The target was Coenzyme PQQ synthesis D from Gloeothece, or possibly one domain of it, and the binder was a 125-residue nanobody. The site lay mostly on the target's β-strands, with neighbouring loop and helix residues.

Target sequence: MLFKFRSDIKLYKFEDLGIVLDETKETCYILNQTATWLLSMMSEFVTLEDLSTLAKQKYQTETKDNIFFEIQEIMRYLSERNIIEVKFCGD

Starting nanobody: QVQLVESGGGVVQTGDSLMLSCTVSGHLSNILLMGWFRQTPRKQREFVAAIIVIVGITIYGNSVKGRFTVSRDNAKNMVYLRMNSLKPEDTAVYFCAVQDMSGEMKIGSPGYNYWGQGTQVTVSS

The two are predicted to dock like this:
Amino acid sequence: MLFKFRSDIKLYKFEDLGIVLDETKETCYILNQTATWLLSMMSEFVTLEDLSTLAKQKYQTETKDNIFFEIQEIMRYLSERNIIEVKFCGD
Amino acid sequence: QVQLVESGGGVVQTGDSLMLSCTVSGHLSNILLMGWFRQTPRKQREFVAAIIVIVGITIYGNSVKGRFTVSRDNAKNMVYLRMNSLKPEDTAVYFCAVQDMSGEMKIGSPGYNYWGQGTQVTVSS
């Protein structure tokens, strides 16, 4: 599976927070620092493995499964709200 | 504890401009969504415009986009709605509203935490 931030909605950064505005749903989302960073890494279609690799590089002193579980939960959150596009491999 | 008071309503002619003010009092967080809504007697309350205060991001309803501008004066704890190129269909009671920002928020929905009492705007042909 490949993931990408929707090109028709906007991410605004303020200090450690992300603000996602989806005008089509008239909805606004407040994102924590990790979710904001992950979303900014999805400007092109990427895999979960790509994101996990980037996260490990960012948190070089942390090799724990905690960052991997946090990434999975954030990806679920973003997908459930249709903030990211999901593309299945095999085309 | 939070109180909102609209002012600046009145009777104007088609093509005129008008500026509404919303005075906000009480204890508010630094992360606020402030919205303007309008109501006619036989229709549902319509979303007009909103501002995400801390970042100055503005959102407009389709019927007013390009004609209306929302802004804030932080020094006076005021929010403004400048209405240009007014039309008879803009005739309504205008309300300001505020919602504390948390998690997921419906900007165009009338589920805001605090509301003003409204100010009448009438646009003559």

Residues are numbered sequentially along each chain, not by an antibody scheme. Every structure and binding effect described here was inferred by computation, and none was measured.

At the start, isoleucines and a valine in the binder's CDR2 loop rested against the target's Tyr12, Phe14, Ile19 and Leu21. CDR3 ran alongside a target strand, with the backbones of binder Gly103, Met105 and Ile107 hydrogen-bonded to those of target Ile30, Cys28 and Glu26, respectively. Each mutant was made from the best design so far and judged against it.

The first mutant changed isoleucine 57 to valine, methionine 105 to isoleucine and lysine 106 to asparagine, and was predicted to impair binding. In the starting binder, Ile57 had touched target Tyr12, Met105 target Cys28 and Ile30, and Lys106 target Thr27. The mutant could not be placed reliably on the target, and no single substitution could be blamed. The starting design was kept.

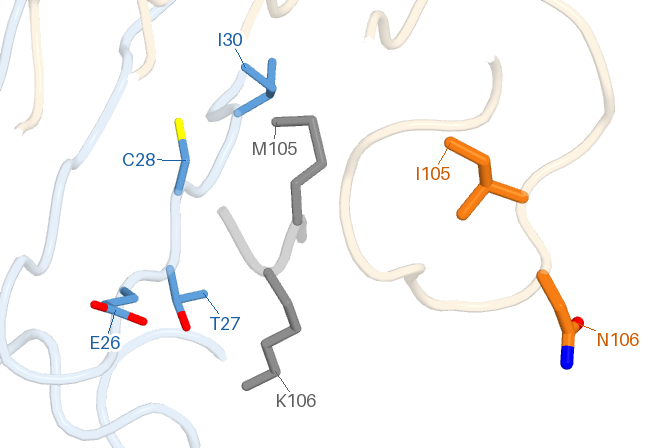
Methionine 105 to isoleucine and lysine 106 to asparagine, overlaid on the earlier pose, with old side chains gray, new ones orange, and target Glu26, Thr27, Cys28 and Ile30 blue. Each close-up shows one of several predicted models, with close polar atoms joined by dashes; a bond that most other predictions lack is treated as absent in the text.

Changing isoleucine 107 to tyrosine in CDR3 was predicted to improve binding greatly. The tyrosine kept the backbone hydrogen bond to target Glu26 and the packing against Glu26, Thr27 and Cys28, and it also reached target Leu21. Its longer, aromatic side chain probably covered hydrophobic surface beyond the isoleucine's reach without disturbing the backbone pairing. This became the best design so far.

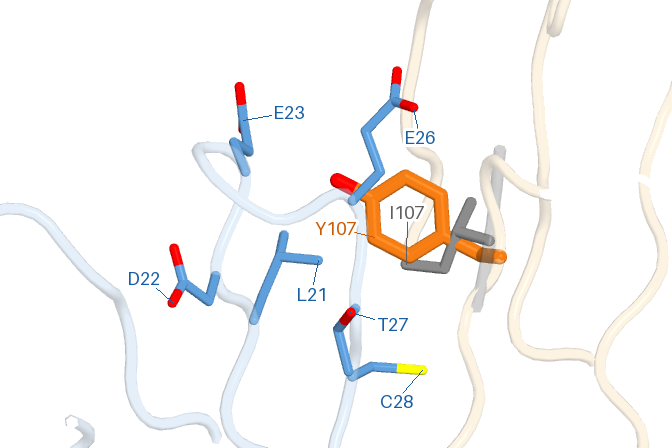
Isoleucine 107 to tyrosine, beside target Leu21, Glu26, Thr27 and Cys28.

The substitution of isoleucine 52 to alanine in CDR2 was far inferior by the score and was dropped. Ile52 had lain against target Ile19 and Cys28, whereas the mutant had no dependable binding pose. Cutting an interface side chain back to a methyl group can leave a cavity, which may have happened here.

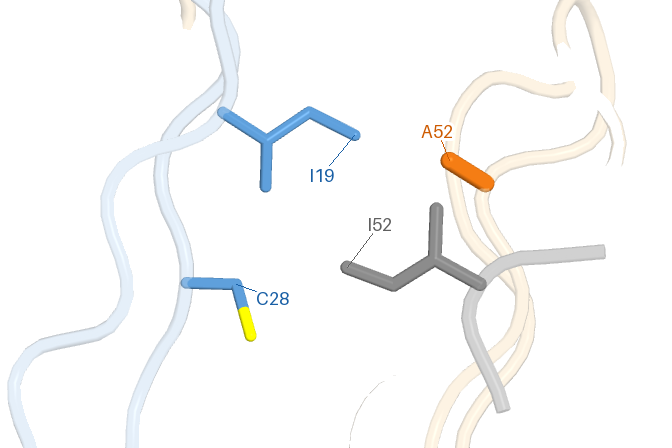
Isoleucine 52 to alanine, with target Ile19 and Cys28.

Two charge reversals in CDR3, glutamate 104 to arginine and lysine 106 to glutamate, were predicted to destabilize the complex severely. Binder Glu104 had packed against target Tyr29 and formed a salt bridge with target Arg81, while Lys106 only grazed target Glu26 and Thr27. The mutant's placement was uncertain, but the old pose would have put like charges near both Arg81 and Glu26, so repulsion was a plausible cause. Neither substitution was kept.

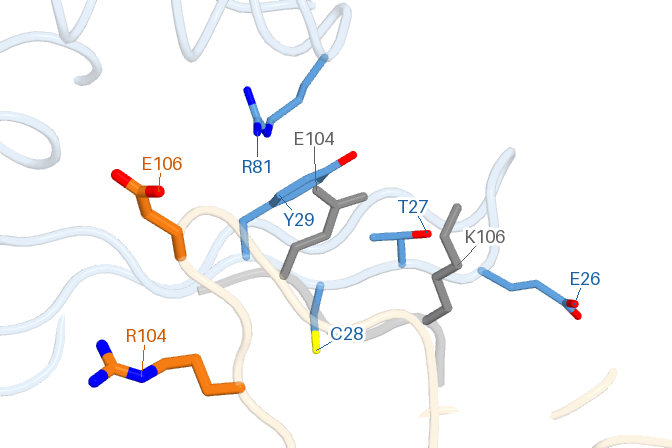
Glutamate 104 to arginine and lysine 106 to glutamate, superimposed on the earlier pose near target Glu26, Tyr29 and Arg81.

A mutant combining methionine 105 to isoleucine with glycine 108 to threonine was predicted to stabilize the complex, and both CDR3 substitutions were carried forward. Gly108 had made a backbone hydrogen bond to target Glu26, and the threonine both hydrogen-bonded to that residue and packed against it. Ile105 held its backbone bond to target Cys28 but gave up the methionine's packing on Cys28 and Ile30. Elsewhere, binder Met101 and Lys106 settled against target Cys28 and Glu26, respectively, and Gly103 lost a hydrogen bond to target Tyr77. A closer fit around Glu26 may have outweighed the losses, though the two effects could not be separated.

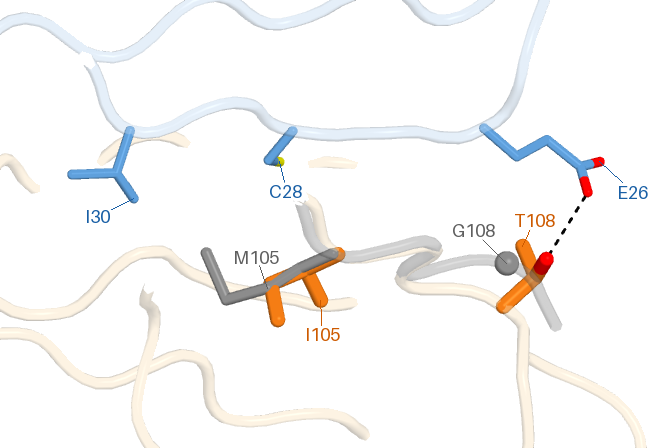
Methionine 105 to isoleucine and glycine 108 to threonine, alongside target Glu26, Cys28 and Ile30.

Taking isoleucine 54 to tyrosine, isoleucine 59 to alanine and glutamate 104 to leucine was predicted to be highly damaging. In CDR2, Ile54 had contacted target Phe14 and Ile59 target Leu21, while Glu104 had met target Thr27, Tyr29 and Arg81. No convincing pose emerged, and the mutant was discarded. Crowding at 54, lost packing at 59 or the missing salt bridge could each have contributed.

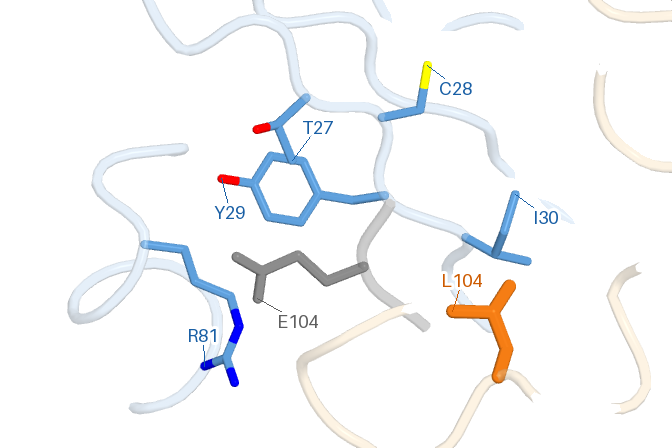
Glutamate 104 to leucine, laid over the earlier pose beside target Thr27, Tyr29 and Arg81.

Lysine 106 to arginine, paired with the reversion of tyrosine 107 to isoleucine, was far inferior by the score and was not kept. Arg106 merely brushed target Lys25, Glu26 and Thr27, where the lysine had packed against Glu26. Ile107 retained the backbone bond and the packing along target Glu26 to Cys28, but no longer reached Leu21. Binder Ile59 also lost Leu21, and Ile105 replaced Met101 against target Cys28. Given the earlier gain from tyrosine alone, uncovering Leu21 seemed the likelier explanation.

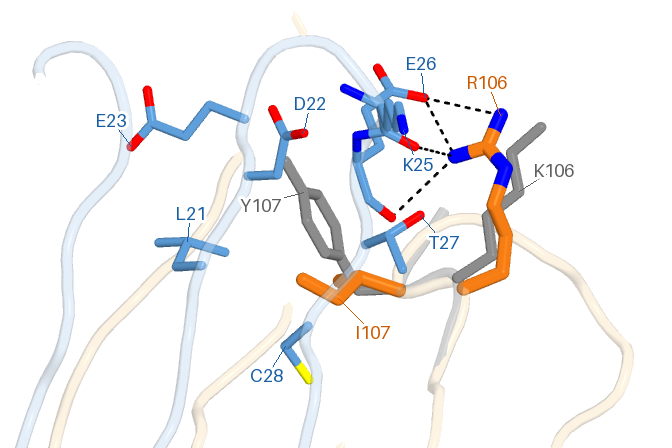
Tyrosine 107 to isoleucine and lysine 106 to arginine, with target Leu21, Lys25, Glu26, Thr27 and Cys28.

On its own, tyrosine 107 to histidine was predicted to impair binding sharply. The tyrosine had spanned target Leu21, Glu26, Thr27 and Cys28, but with histidine the binder could not be positioned with confidence. A smaller, more polar ring apparently could not do the same job, so Tyr107 stayed.

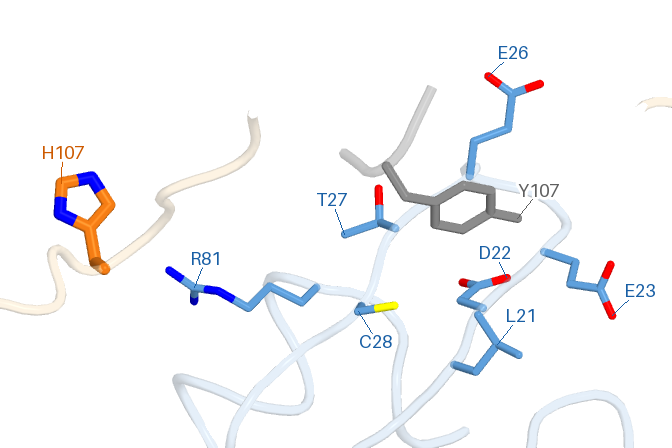
Tyrosine 107 to histidine, overlaid on the earlier pose among target Leu21, Glu26, Thr27 and Cys28.

Together, leucine 32 to phenylalanine, isoleucine 57 to valine and glycine 103 to proline were predicted to be advantageous, giving a new best design so far. Leu32 in CDR1 had made no lasting contact, whereas the phenylalanine lay on the hydrophobic patch of target Ile19, Cys28 and Ile30. Val57 still touched target Tyr12, and Pro103 preserved the backbone bond to Ile30, which proline can accept through its carbonyl. Binder Ile54 gained target Ile19, Val55 shifted from target Phe14 to Tyr12, and Met101 left Cys28. The added aromatic packing and a stiffer CDR3 were both plausible benefits, but neither was isolated.

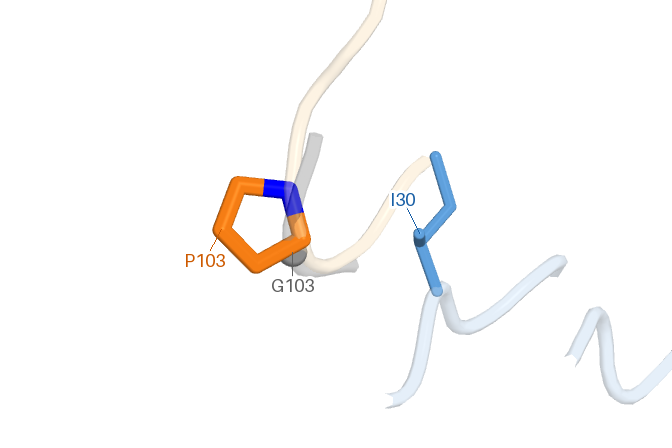
Glycine 103 to proline, next to target Ile30.

The mutant with phenylalanine 32 to tryptophan and threonine 108 to asparagine was inferior by the score and was set aside. Trp32 covered the same target Ile19, Cys28 and Ile30, and Asn108 kept the hydrogen bond and packing with target Glu26. Only the packing of binder Lys106 on Glu26 disappeared, so the contacts did little to explain the decline.

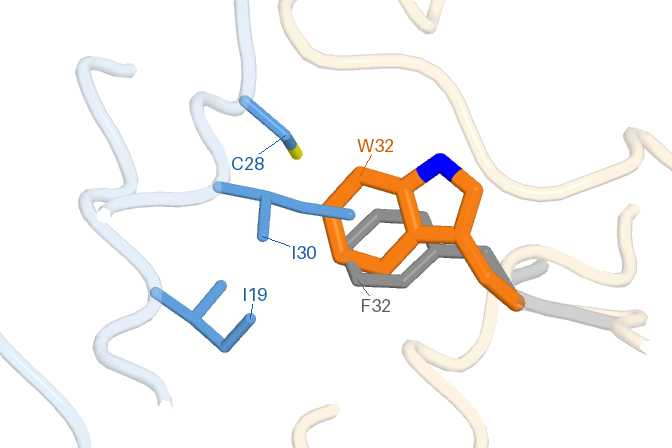
Phenylalanine 32 to tryptophan, with target Ile19, Cys28 and Ile30.

Isoleucine 52 to leucine, combined with tyrosine 107 to histidine, was predicted to destabilize the complex greatly. By then Ile52 only skimmed target Ile19 and Cys28, while Tyr107 lay against target Leu21, Glu26 and Thr27. The mutant yielded no trustworthy pose and was dropped. His107 had been very damaging alone, so little could be learned about Leu52.

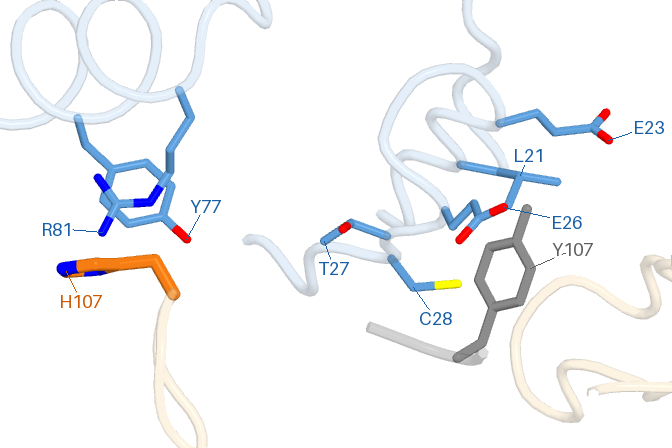
Tyrosine 107 to histidine, superimposed on the earlier pose near target Leu21, Glu26, Thr27 and Cys28.

Changing glutamate 104 to valine was predicted to be tolerated, with essentially no gain or loss. Valine still packed against target Tyr29 but could not form the salt bridge to Arg81. That bridge therefore seemed dispensable, perhaps because pairing charges barely repays the cost of stripping their water. The best design so far kept its glutamate.

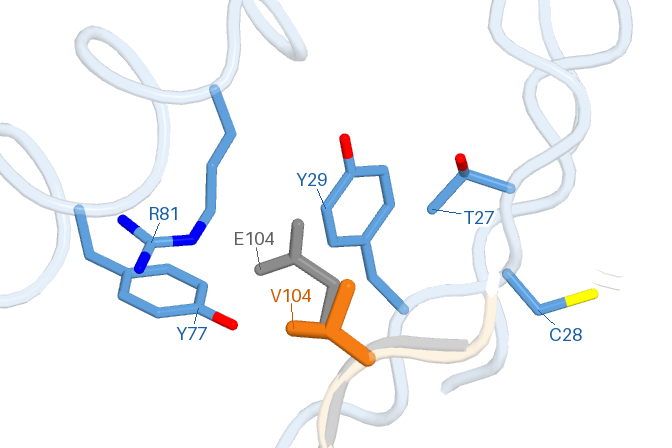
Glutamate 104 to valine, beside target Thr27, Tyr29 and Arg81.

With isoleucine 54 to leucine and glutamine 99 to lysine, the design was about level by the score, and neither substitution was adopted. Leucine touched target Phe14 and Ile19 just as isoleucine had, consistent with their similar size and hydrophobicity. Position 99 in CDR3 had no persistent contact with the target either way.

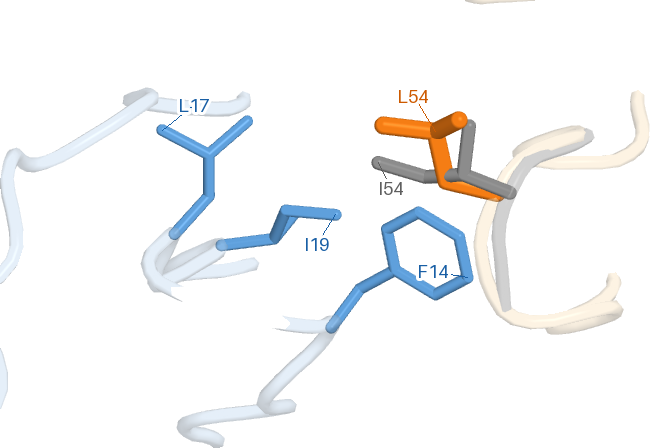
Isoleucine 54 to leucine, with target Phe14, Leu17 and Ile19.

Phenylalanine 32 to histidine plus isoleucine 105 to threonine was predicted to be severely damaging, and the pair was rejected. His32 lost the phenylalanine's hold on target Ile19, Cys28 and Ile30, and Thr105 no longer kept the backbone bond to Cys28. Binder Leu33 picked up Cys28, while Ile54 lost Ile19. Both substitutions brought polar groups to a hydrophobic patch, which probably suited it poorly.

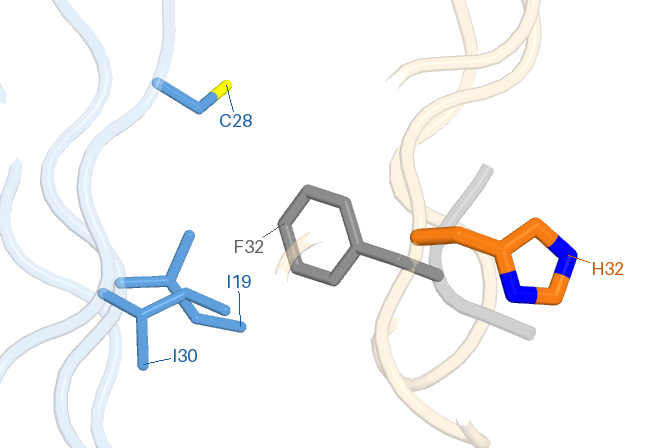
Phenylalanine 32 to histidine, near target Ile19, Cys28 and Ile30.

A mutant carrying phenylalanine 32 to valine, isoleucine 54 to serine and isoleucine 59 to methionine was predicted to impair binding. Val32 fell out of contact with target Ile19, Cys28 and Ile30, Ser54 kept target Phe14 but lost Ile19, and Met59 still met target Leu21. Binder Ile31 moved onto Phe14, Ile19 and Ile30, and Val55 left target Tyr12. Ile31 may have partly compensated for the smaller side chains, but the mutant was not retained.

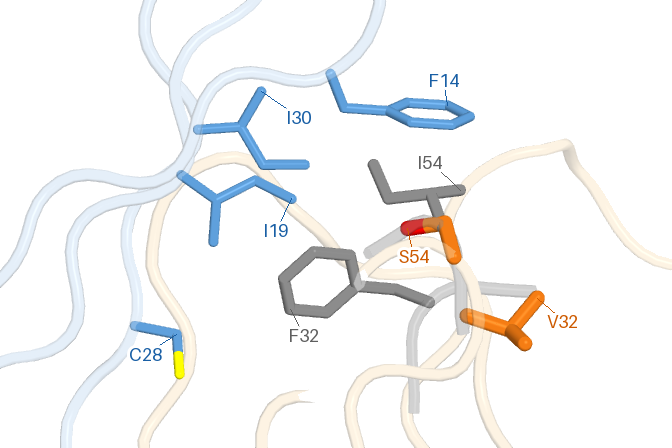
Isoleucine 54 to serine and phenylalanine 32 to valine, with target Phe14, Ile19, Cys28 and Ile30.

Lysine 106 to arginine alone was predicted to be neutral, and the lysine stayed. Arginine kept the packing against target Glu26 and added a salt bridge to it, to no evident benefit. This supported the inference that losing Tyr107 had caused the damage when Arg106 and Ile107 came together.

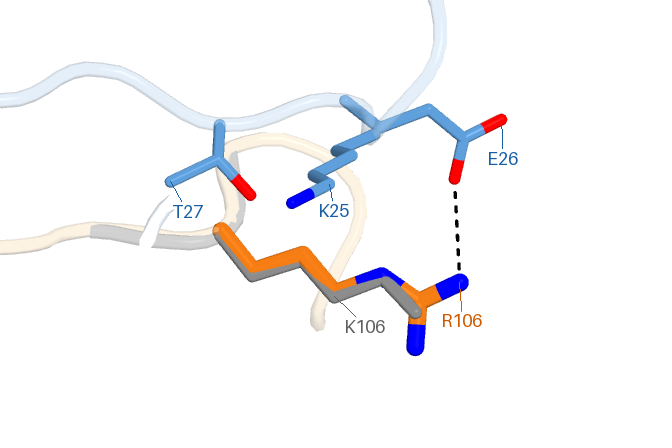
Lysine 106 to arginine, beside target Lys25, Glu26 and Thr27.

The best design overall carried Phe32, Val57, Pro103, Ile105, Tyr107 and Thr108. It was far superior to the start by the score, and its interface was predicted with confidence.

Final nanobody: QVQLVESGGGVVQTGDSLMLSCTVSGHLSNIFLMGWFRQTPRKQREFVAAIIVIVGVTIYGNSVKGRFTVSRDNAKNMVYLRMNSLKPEDTAVYFCAVQDMSPEIKYTSPGYNYWGQGTQVTVSS

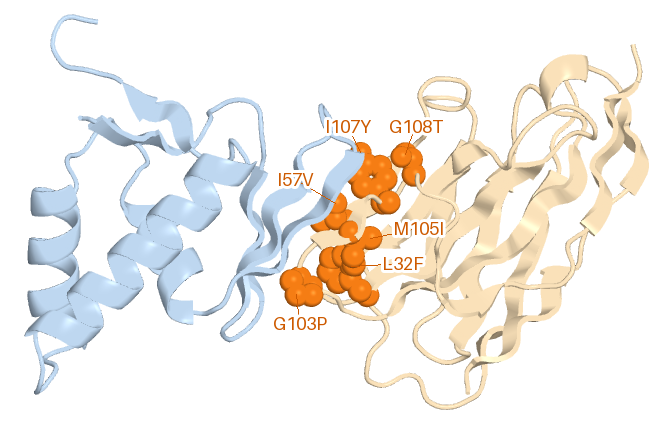
The whole final complex, with the target pale blue, the binder pale orange and the side chains that differ from the start as orange spheres.

For this target, the predictions favored a CDR3 that paired its backbone at 103, 105 and 107 with target Ile30, Cys28 and Glu26, flanked by hydrophobic packing. The clearest preference was for tyrosine at binder position 107, long enough to reach target Leu21. Phenylalanine at 32 over target Ile19, Cys28 and Ile30, proline at 103, isoleucine at 105 and threonine at 108 against target Glu26 were also favored, though only in combinations. In CDR2, the favored design kept isoleucine at 52 and aliphatic side chains at 54, 55, 57 and 59 over target Tyr12, Phe14, Ile19 and Leu21.

Salt bridges seemed to matter less, since removing one at binder position 104 or adding one at 106 changed little. The predictions argued against alanine at 52, histidine or isoleucine at 107, reversing the charges at 104 and 106 together, and combinations that put smaller or more polar side chains over the target's hydrophobic patch.